The target is a DUF4274 domain-containing protein from Cellvibrio, possibly just one domain of it.

Target sequence: MAKFRVSFWRKWFIKRHFFQWSLYKPEGFMPNKKLFLKLKHPAELHYLSEIYNWDDGSTVLEWVLESNLCSKATANLLFWRAAPDWYLKFDPNDLESCPVINRDGFRVIQKVLKKYKDNNFSEFQIEFDPAKEIEEITSKDRKWEVPNEMYEKLSGLKVV

Starting nanobody, numbered sequentially like the target: EVQLVESGGGLVQAGGSLGLSCSASGLIFSLYDMGWYRQAPGKQREFVARIFIGGLTDYADTVKGRFTISRDNAKNTVYLQMNSLKPEDTAVYYCSSHRYPLLEYWGQGTLVTVSS

Nothing was measured: all structures and effects on binding are computed predictions.

## Variant 1

Problem: How does the starting nanobody respond to Leu27Phe and Tyr32Glu in CDR1, with Gly54Ala in CDR2?

Solution: Predicted binding is much weaker, and no reliable pose emerges. Binder Leu27 and Gly54 only graze the target, but Tyr32 packs against and hydrogen-bonds to target Glu135. A glutamate there might repel that acid. The start remains the working design.

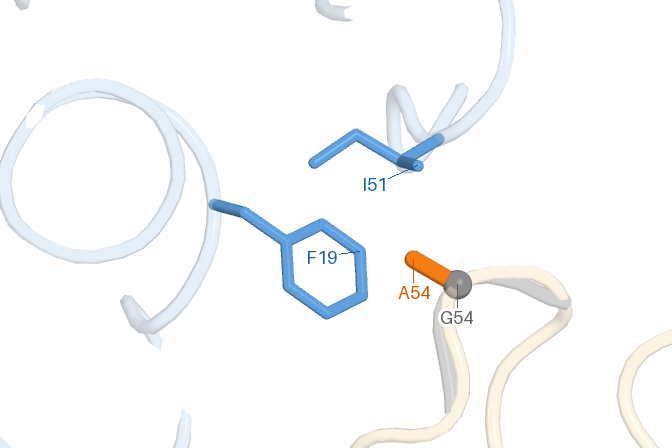
Gly54Ala, overlaid on the earlier pose, near target Phe19 and Ile51, with old side chains gray, new ones orange and target residues blue. Throughout, dashed lines are the polar contacts of just the one model drawn; the text counts only contacts that most of the models share.

## Variant 2

Problem: What follows from Ile53Asn in CDR2 and Leu103Met in CDR3?

Solution: The pair is predicted to weaken binding and is dropped. Binder position 53 still only brushes the target. Met103 gains packing on target Ile137 and binder Asp33 hydrogen-bonds to target Asn53, while binder Leu31 leaves target Glu133. These mixed changes give no clear explanation.

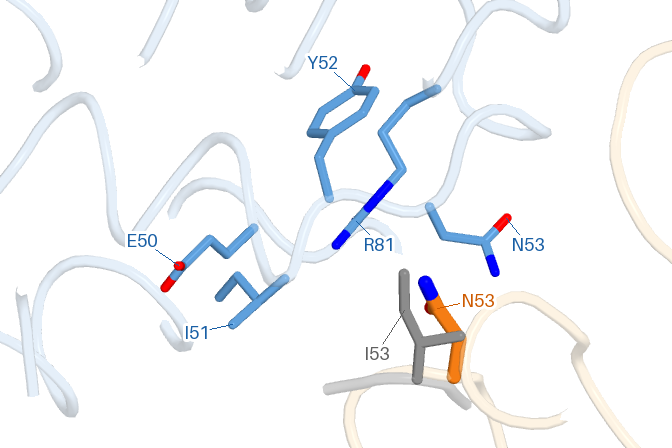
Ile53Asn beside target Ile51, Tyr52, Asn53 and Arg81.

## Variant 3

Problem: What happens with Gly54Arg in CDR2, plus Arg99Lys and Pro101Thr in CDR3?

Solution: These swaps are computed to be highly unfavorable, leaving the pose uncertain. In the working design, Arg99 forms a salt bridge with target Glu135 and hydrogen-bonds to the target's Trp80 backbone, while Pro101 rests on target Trp86 and Tyr87. Lysine keeps the charge but may not reproduce arginine's bonding geometry.

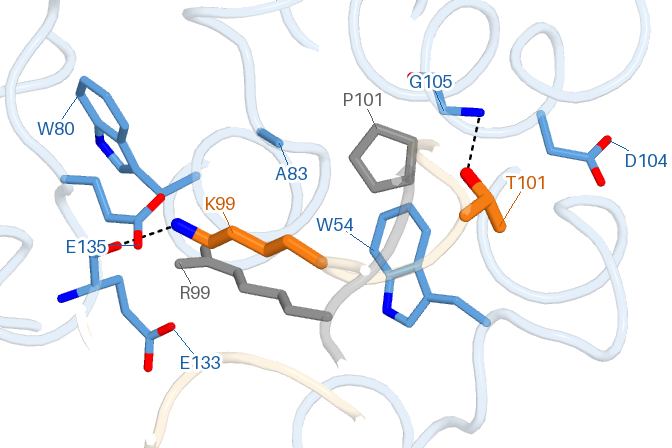
Pro101Thr and Arg99Lys with target Trp54, Trp80 and Glu135.

## Variant 4

Problem: How do the CDR3 swaps Tyr100Trp and Leu102Val fare?

Solution: Predicted binding is stronger, making this the working design. Binder Tyr100 packed on target Trp54 and Gly105 and hydrogen-bonded to the backbone at Asn102 and Gly105. Trp100 trades those bonds for one to target Tyr87 and adds packing on Ala82 and Asn102. Val102 touches target Trp86, as leucine did. The larger ring plausibly fills its site better, though neither swap is tested alone.

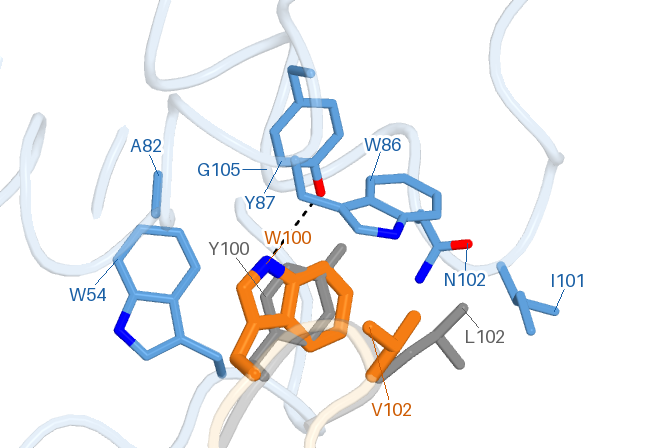
Tyr100Trp and Leu102Val among target Trp54, Ala82, Trp86 and Tyr87.

## Variant 5

Problem: What if Ile53Ser in CDR2 accompanies the reversions Trp100Tyr and Val102Leu?

Solution: The combination is predicted to be very harmful. Binder Ser53 makes no lasting contact, and Tyr100 lacks tryptophan's packing on target Ala82 and Asn102, although Leu102 reaches the latter. Binder Phe52 also leaves target Phe19 and Asn53, and binder Asp33 nears the like-charged target Asp55. The cost may therefore extend beyond CDR3.

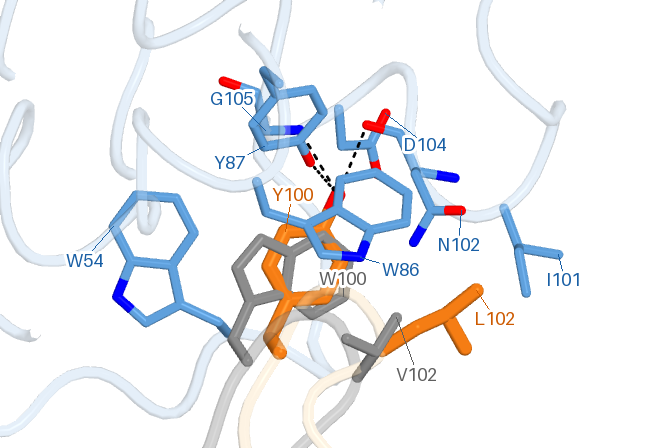
Trp100Tyr and Val102Leu near target Trp54, Trp86, Tyr87 and Asn102.

## Variant 6

Problem: What is the effect of Asp58Arg in CDR2, with His98Glu and Pro101Ser in CDR3?

Solution: Predicted binding is far weaker, with no dependable pose. Binder Asp58 and His98 lie at the edges of target Trp21 and Asp55, respectively, so Glu98 could bring two negative charges together. Serine also removes the proline ring that packs on target Trp86, Tyr87 and Asn102.

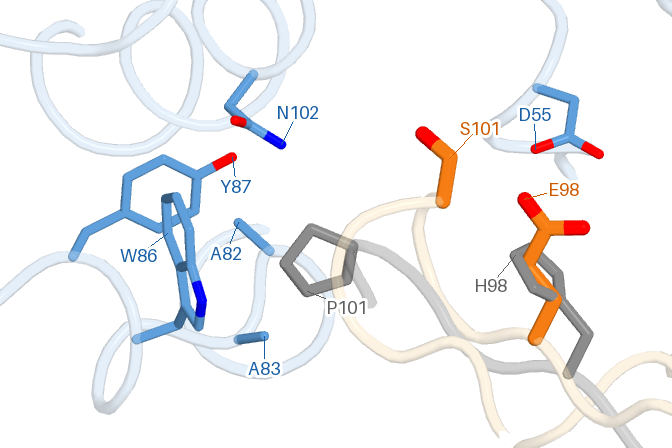
Pro101Ser and His98Glu near target Asp55, Trp86 and Tyr87.

## Variant 7

Problem: How does Tyr32Lys in CDR1 combine with Phe52Gln and Gly54Met in CDR2?

Solution: The set is predicted to be strongly deleterious, and the binder cannot be placed reliably. Two aromatic rings disappear: Tyr32, on target Glu135, and Phe52, on target Phe19, Trp21 and Asn53. Lysine's charge could suit Glu135, but any benefit is apparently outweighed. Met54 adds bulk near target Ile51.

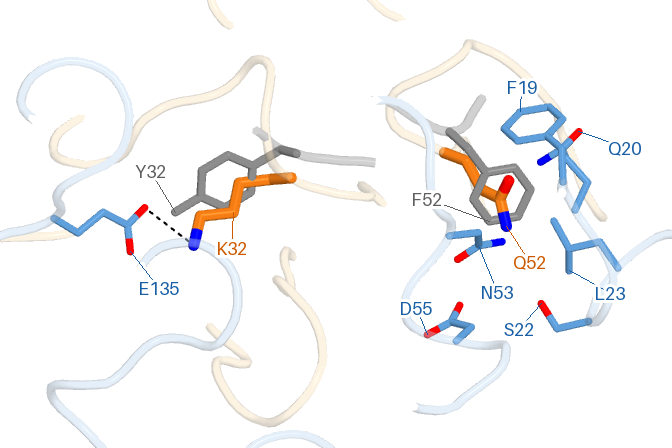
Phe52Gln and Tyr32Lys with target Phe19, Asn53 and Glu135.

## Variant 8

Problem: What comes of Tyr32Phe in CDR1 and Leu56Tyr in CDR2?

Solution: They are predicted to weaken binding greatly. Phe32 lacks tyrosine's hydroxyl and loses both the hydrogen bond and the packing with target Glu135, suggesting that the bond holds the ring in place. Binder Tyr56 keeps target Phe19 but exchanges Lys15 for Trp21, which may also contribute.

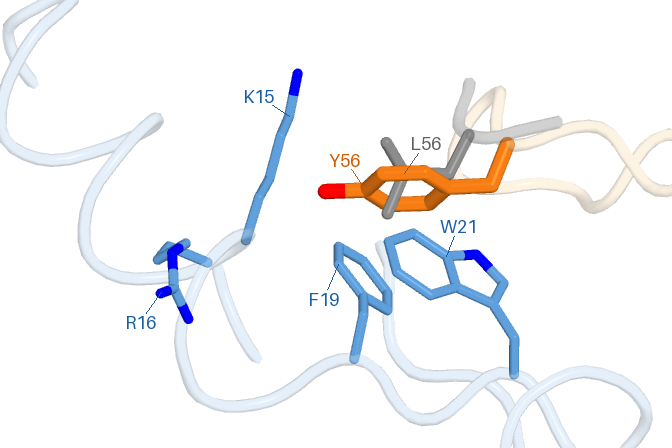
Leu56Tyr among target Lys15, Phe19 and Trp21.

## Variant 9

Problem: What does Ile53Arg in CDR2 do together with Trp100Tyr in CDR3?

Solution: The result is computed to be very unfavorable. Binder Arg53 gains a salt bridge to target Glu133 but sits against the positive target Arg81. Tyr100 keeps target Trp54 and hydrogen-bonds to Asp104, losing tryptophan's other contacts, while binder Pro101 slips off target Trp86 and Asn102. Repulsion and poorer packing could both matter.

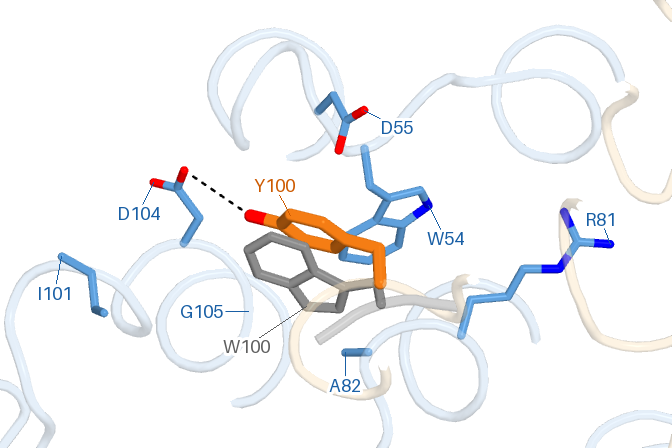
Trp100Tyr near target Trp54, Ala82, Asp104 and Gly105.

## Variant 10

Problem: How do Gly54Ser and Asp58Tyr in CDR2 perform with Leu103Phe in CDR3?

Solution: The trio is predicted to be beneficial and becomes the working design. All three positions previously made only glancing contact. Now Ser54 packs on target Ile51, Tyr58 on target Trp21, Tyr24 and Lys25, and Phe103 on target Trp86 and Ile137. Binder Arg50 also gains a salt bridge to target Asp55, though Arg99 loses a hydrogen bond to the target backbone. The new rings probably help by covering nonpolar surface, but the credit cannot be divided.

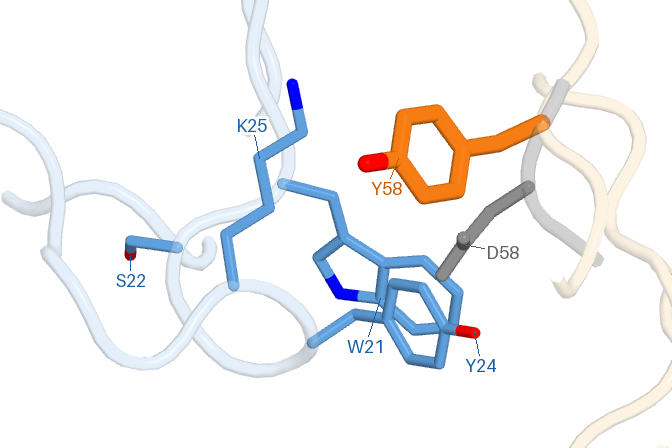
Asp58Tyr beside target Trp21, Tyr24 and Lys25.

## Variant 11

Problem: What results from His98Arg and Pro101Ile in CDR3?

Solution: Predicted binding is much weaker. Binder Arg98 makes a salt bridge with target Asp55, but Ile101 gives up proline's packing on target Trp86, Tyr87 and Asn102, and binder Phe103 shifts from target Ile137 to Ala83. Isoleucine is nonpolar too, so proline's compact shape or backbone constraint may be what counts.

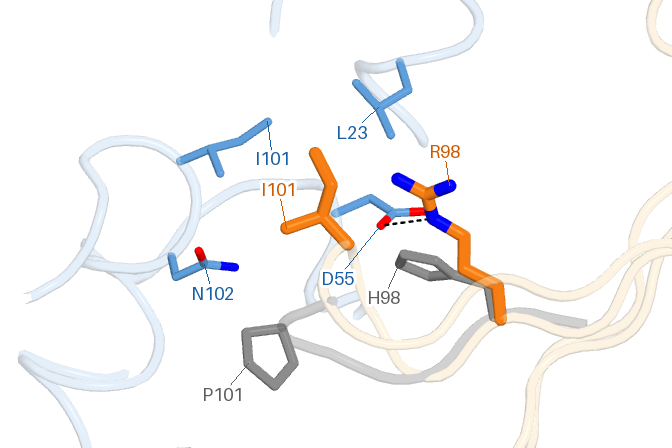
Pro101Ile and His98Arg near target Asp55 and Asn102, with the earlier binder overlaid on the new pose.

## Variant 12

Problem: What if Tyr32Arg in CDR1 and Arg99Tyr in CDR3 exchange two side chains?

Solution: The exchange is predicted to be severely harmful and yields no trustworthy pose. Both original residues engage target Glu135, Tyr32 by a hydrogen bond and Arg99 by a salt bridge. Each group likely needs its own backbone position to reach that acid.

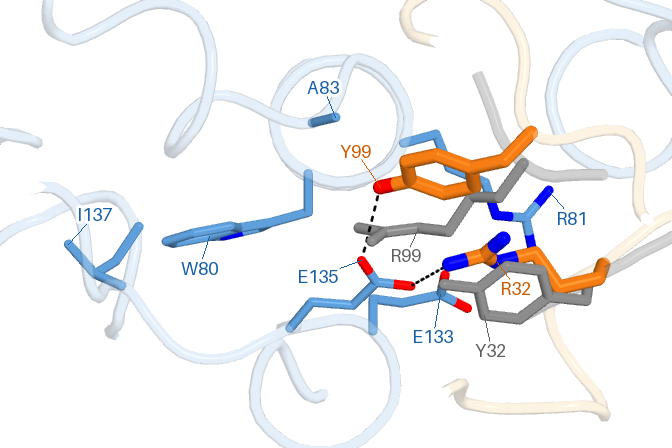
Arg99Tyr and Tyr32Arg around target Trp80, Glu133 and Glu135.

## Variant 13

Problem: How do Ile28Glu and Tyr32Phe in CDR1 fare with Phe52Gly in CDR2?

Solution: They are predicted to weaken binding sharply, and none keeps a stable contact. Binder positions 28 and 32 lose their packing and hydrogen bonds with target Glu135, which Glu28 may repel. Glycine has no side chain to replace Phe52 against target Phe19 and Asn53.

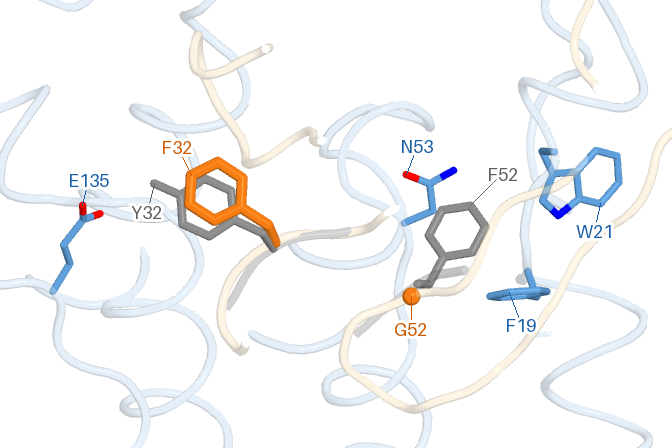
Phe52Gly and Tyr32Phe with target Phe19, Asn53 and Glu135.

## Variant 14

Problem: What happens when Tyr32Glu, Leu56Glu and Pro101Asn alter all three CDRs?

Solution: The change is predicted to be highly deleterious, and the pose is unresolved. Glu32 would presumably face target Glu135. Glu56 puts charge where leucine packs on target Lys15, Phe19 and Ile51, a largely nonpolar patch, and Asn101 removes the proline from target Trp86 and Tyr87.

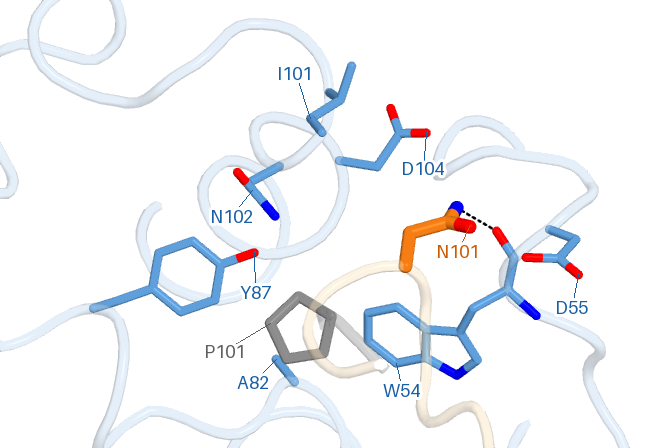
Pro101Asn near target Trp54, Tyr87 and Asn102.

## Variant 15

Problem: What follows from Ile53Phe and Tyr58Arg in CDR2, with Arg99Tyr in CDR3?

Solution: Predicted binding is far weaker, without a credible pose. Binder Ile53 now packs on target Arg81, where phenylalanine may not fit. Arg58 replaces a well-packed ring with positive charge near target Lys25, and Tyr99 cannot form the salt bridge to target Glu135.

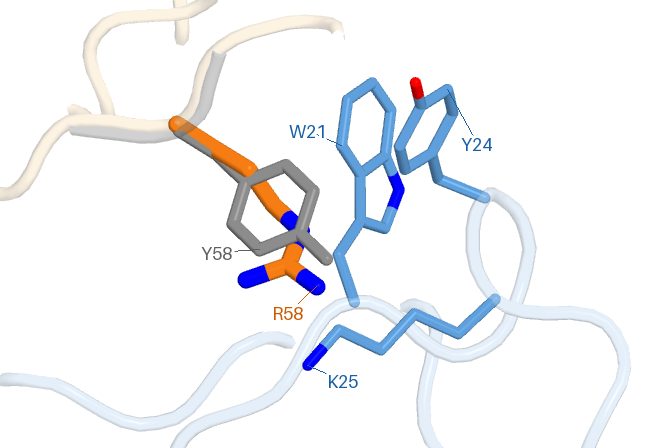
Tyr58Arg, overlaid on the earlier pose, beside target Trp21, Tyr24 and Lys25.

## What the predictions favor

Variant 10 is the best design, carrying Gly54Ser, Asp58Tyr, Tyr100Trp, Leu102Val and Leu103Phe. Its interface is modelled with confidence, and its predicted binding is much stronger than the start's.

Final sequence: EVQLVESGGGLVQAGGSLGLSCSASGLIFSLYDMGWYRQAPGKQREFVARIFISGLTYYADTVKGRFTISRDNAKNTVYLQMNSLKPEDTAVYYCSSHRWPVFEYWGQGTLVTVSS

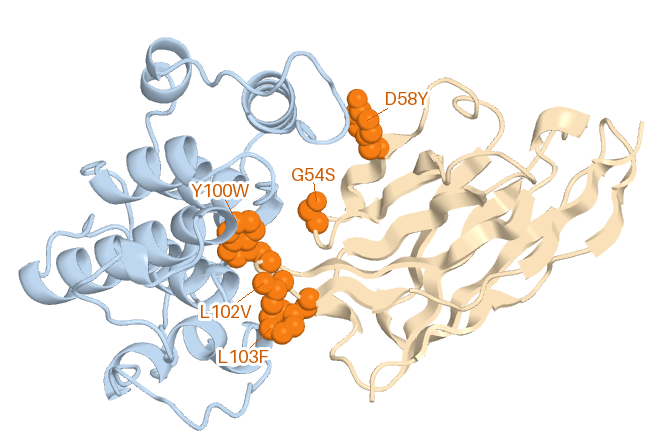
The final complex, target pale blue and binder pale orange, with side chains that differ from the start as orange spheres.

Because swaps came in groups, preferences at single positions are inferences. At target Glu135, the predictions favor hydrogen bonds from the binder's Tyr32 hydroxyl and Ile28 backbone, a salt bridge from Arg99, and packing by Leu31.

Around target Trp54, Trp86, Tyr87 and Ile137, they favor a nonpolar CDR3: large Trp100, rigid Pro101, compact Val102 and aromatic Phe103.

The target's Phe19, Trp21 and Tyr24 suit the binder's aromatic Phe52, Tyr58 and framework Phe47, together with aliphatic Leu56. Nearby, binder Ile53 rests on target Arg81, small Ser54 meets target Ile51, and Arg50 pairs with target Asp55.

The predictions argue against replacing binder Tyr32, Phe52, Arg99 or Pro101, placing like charges beside target Glu135, Asp55 or Arg81, and trading close packing for an extra salt bridge.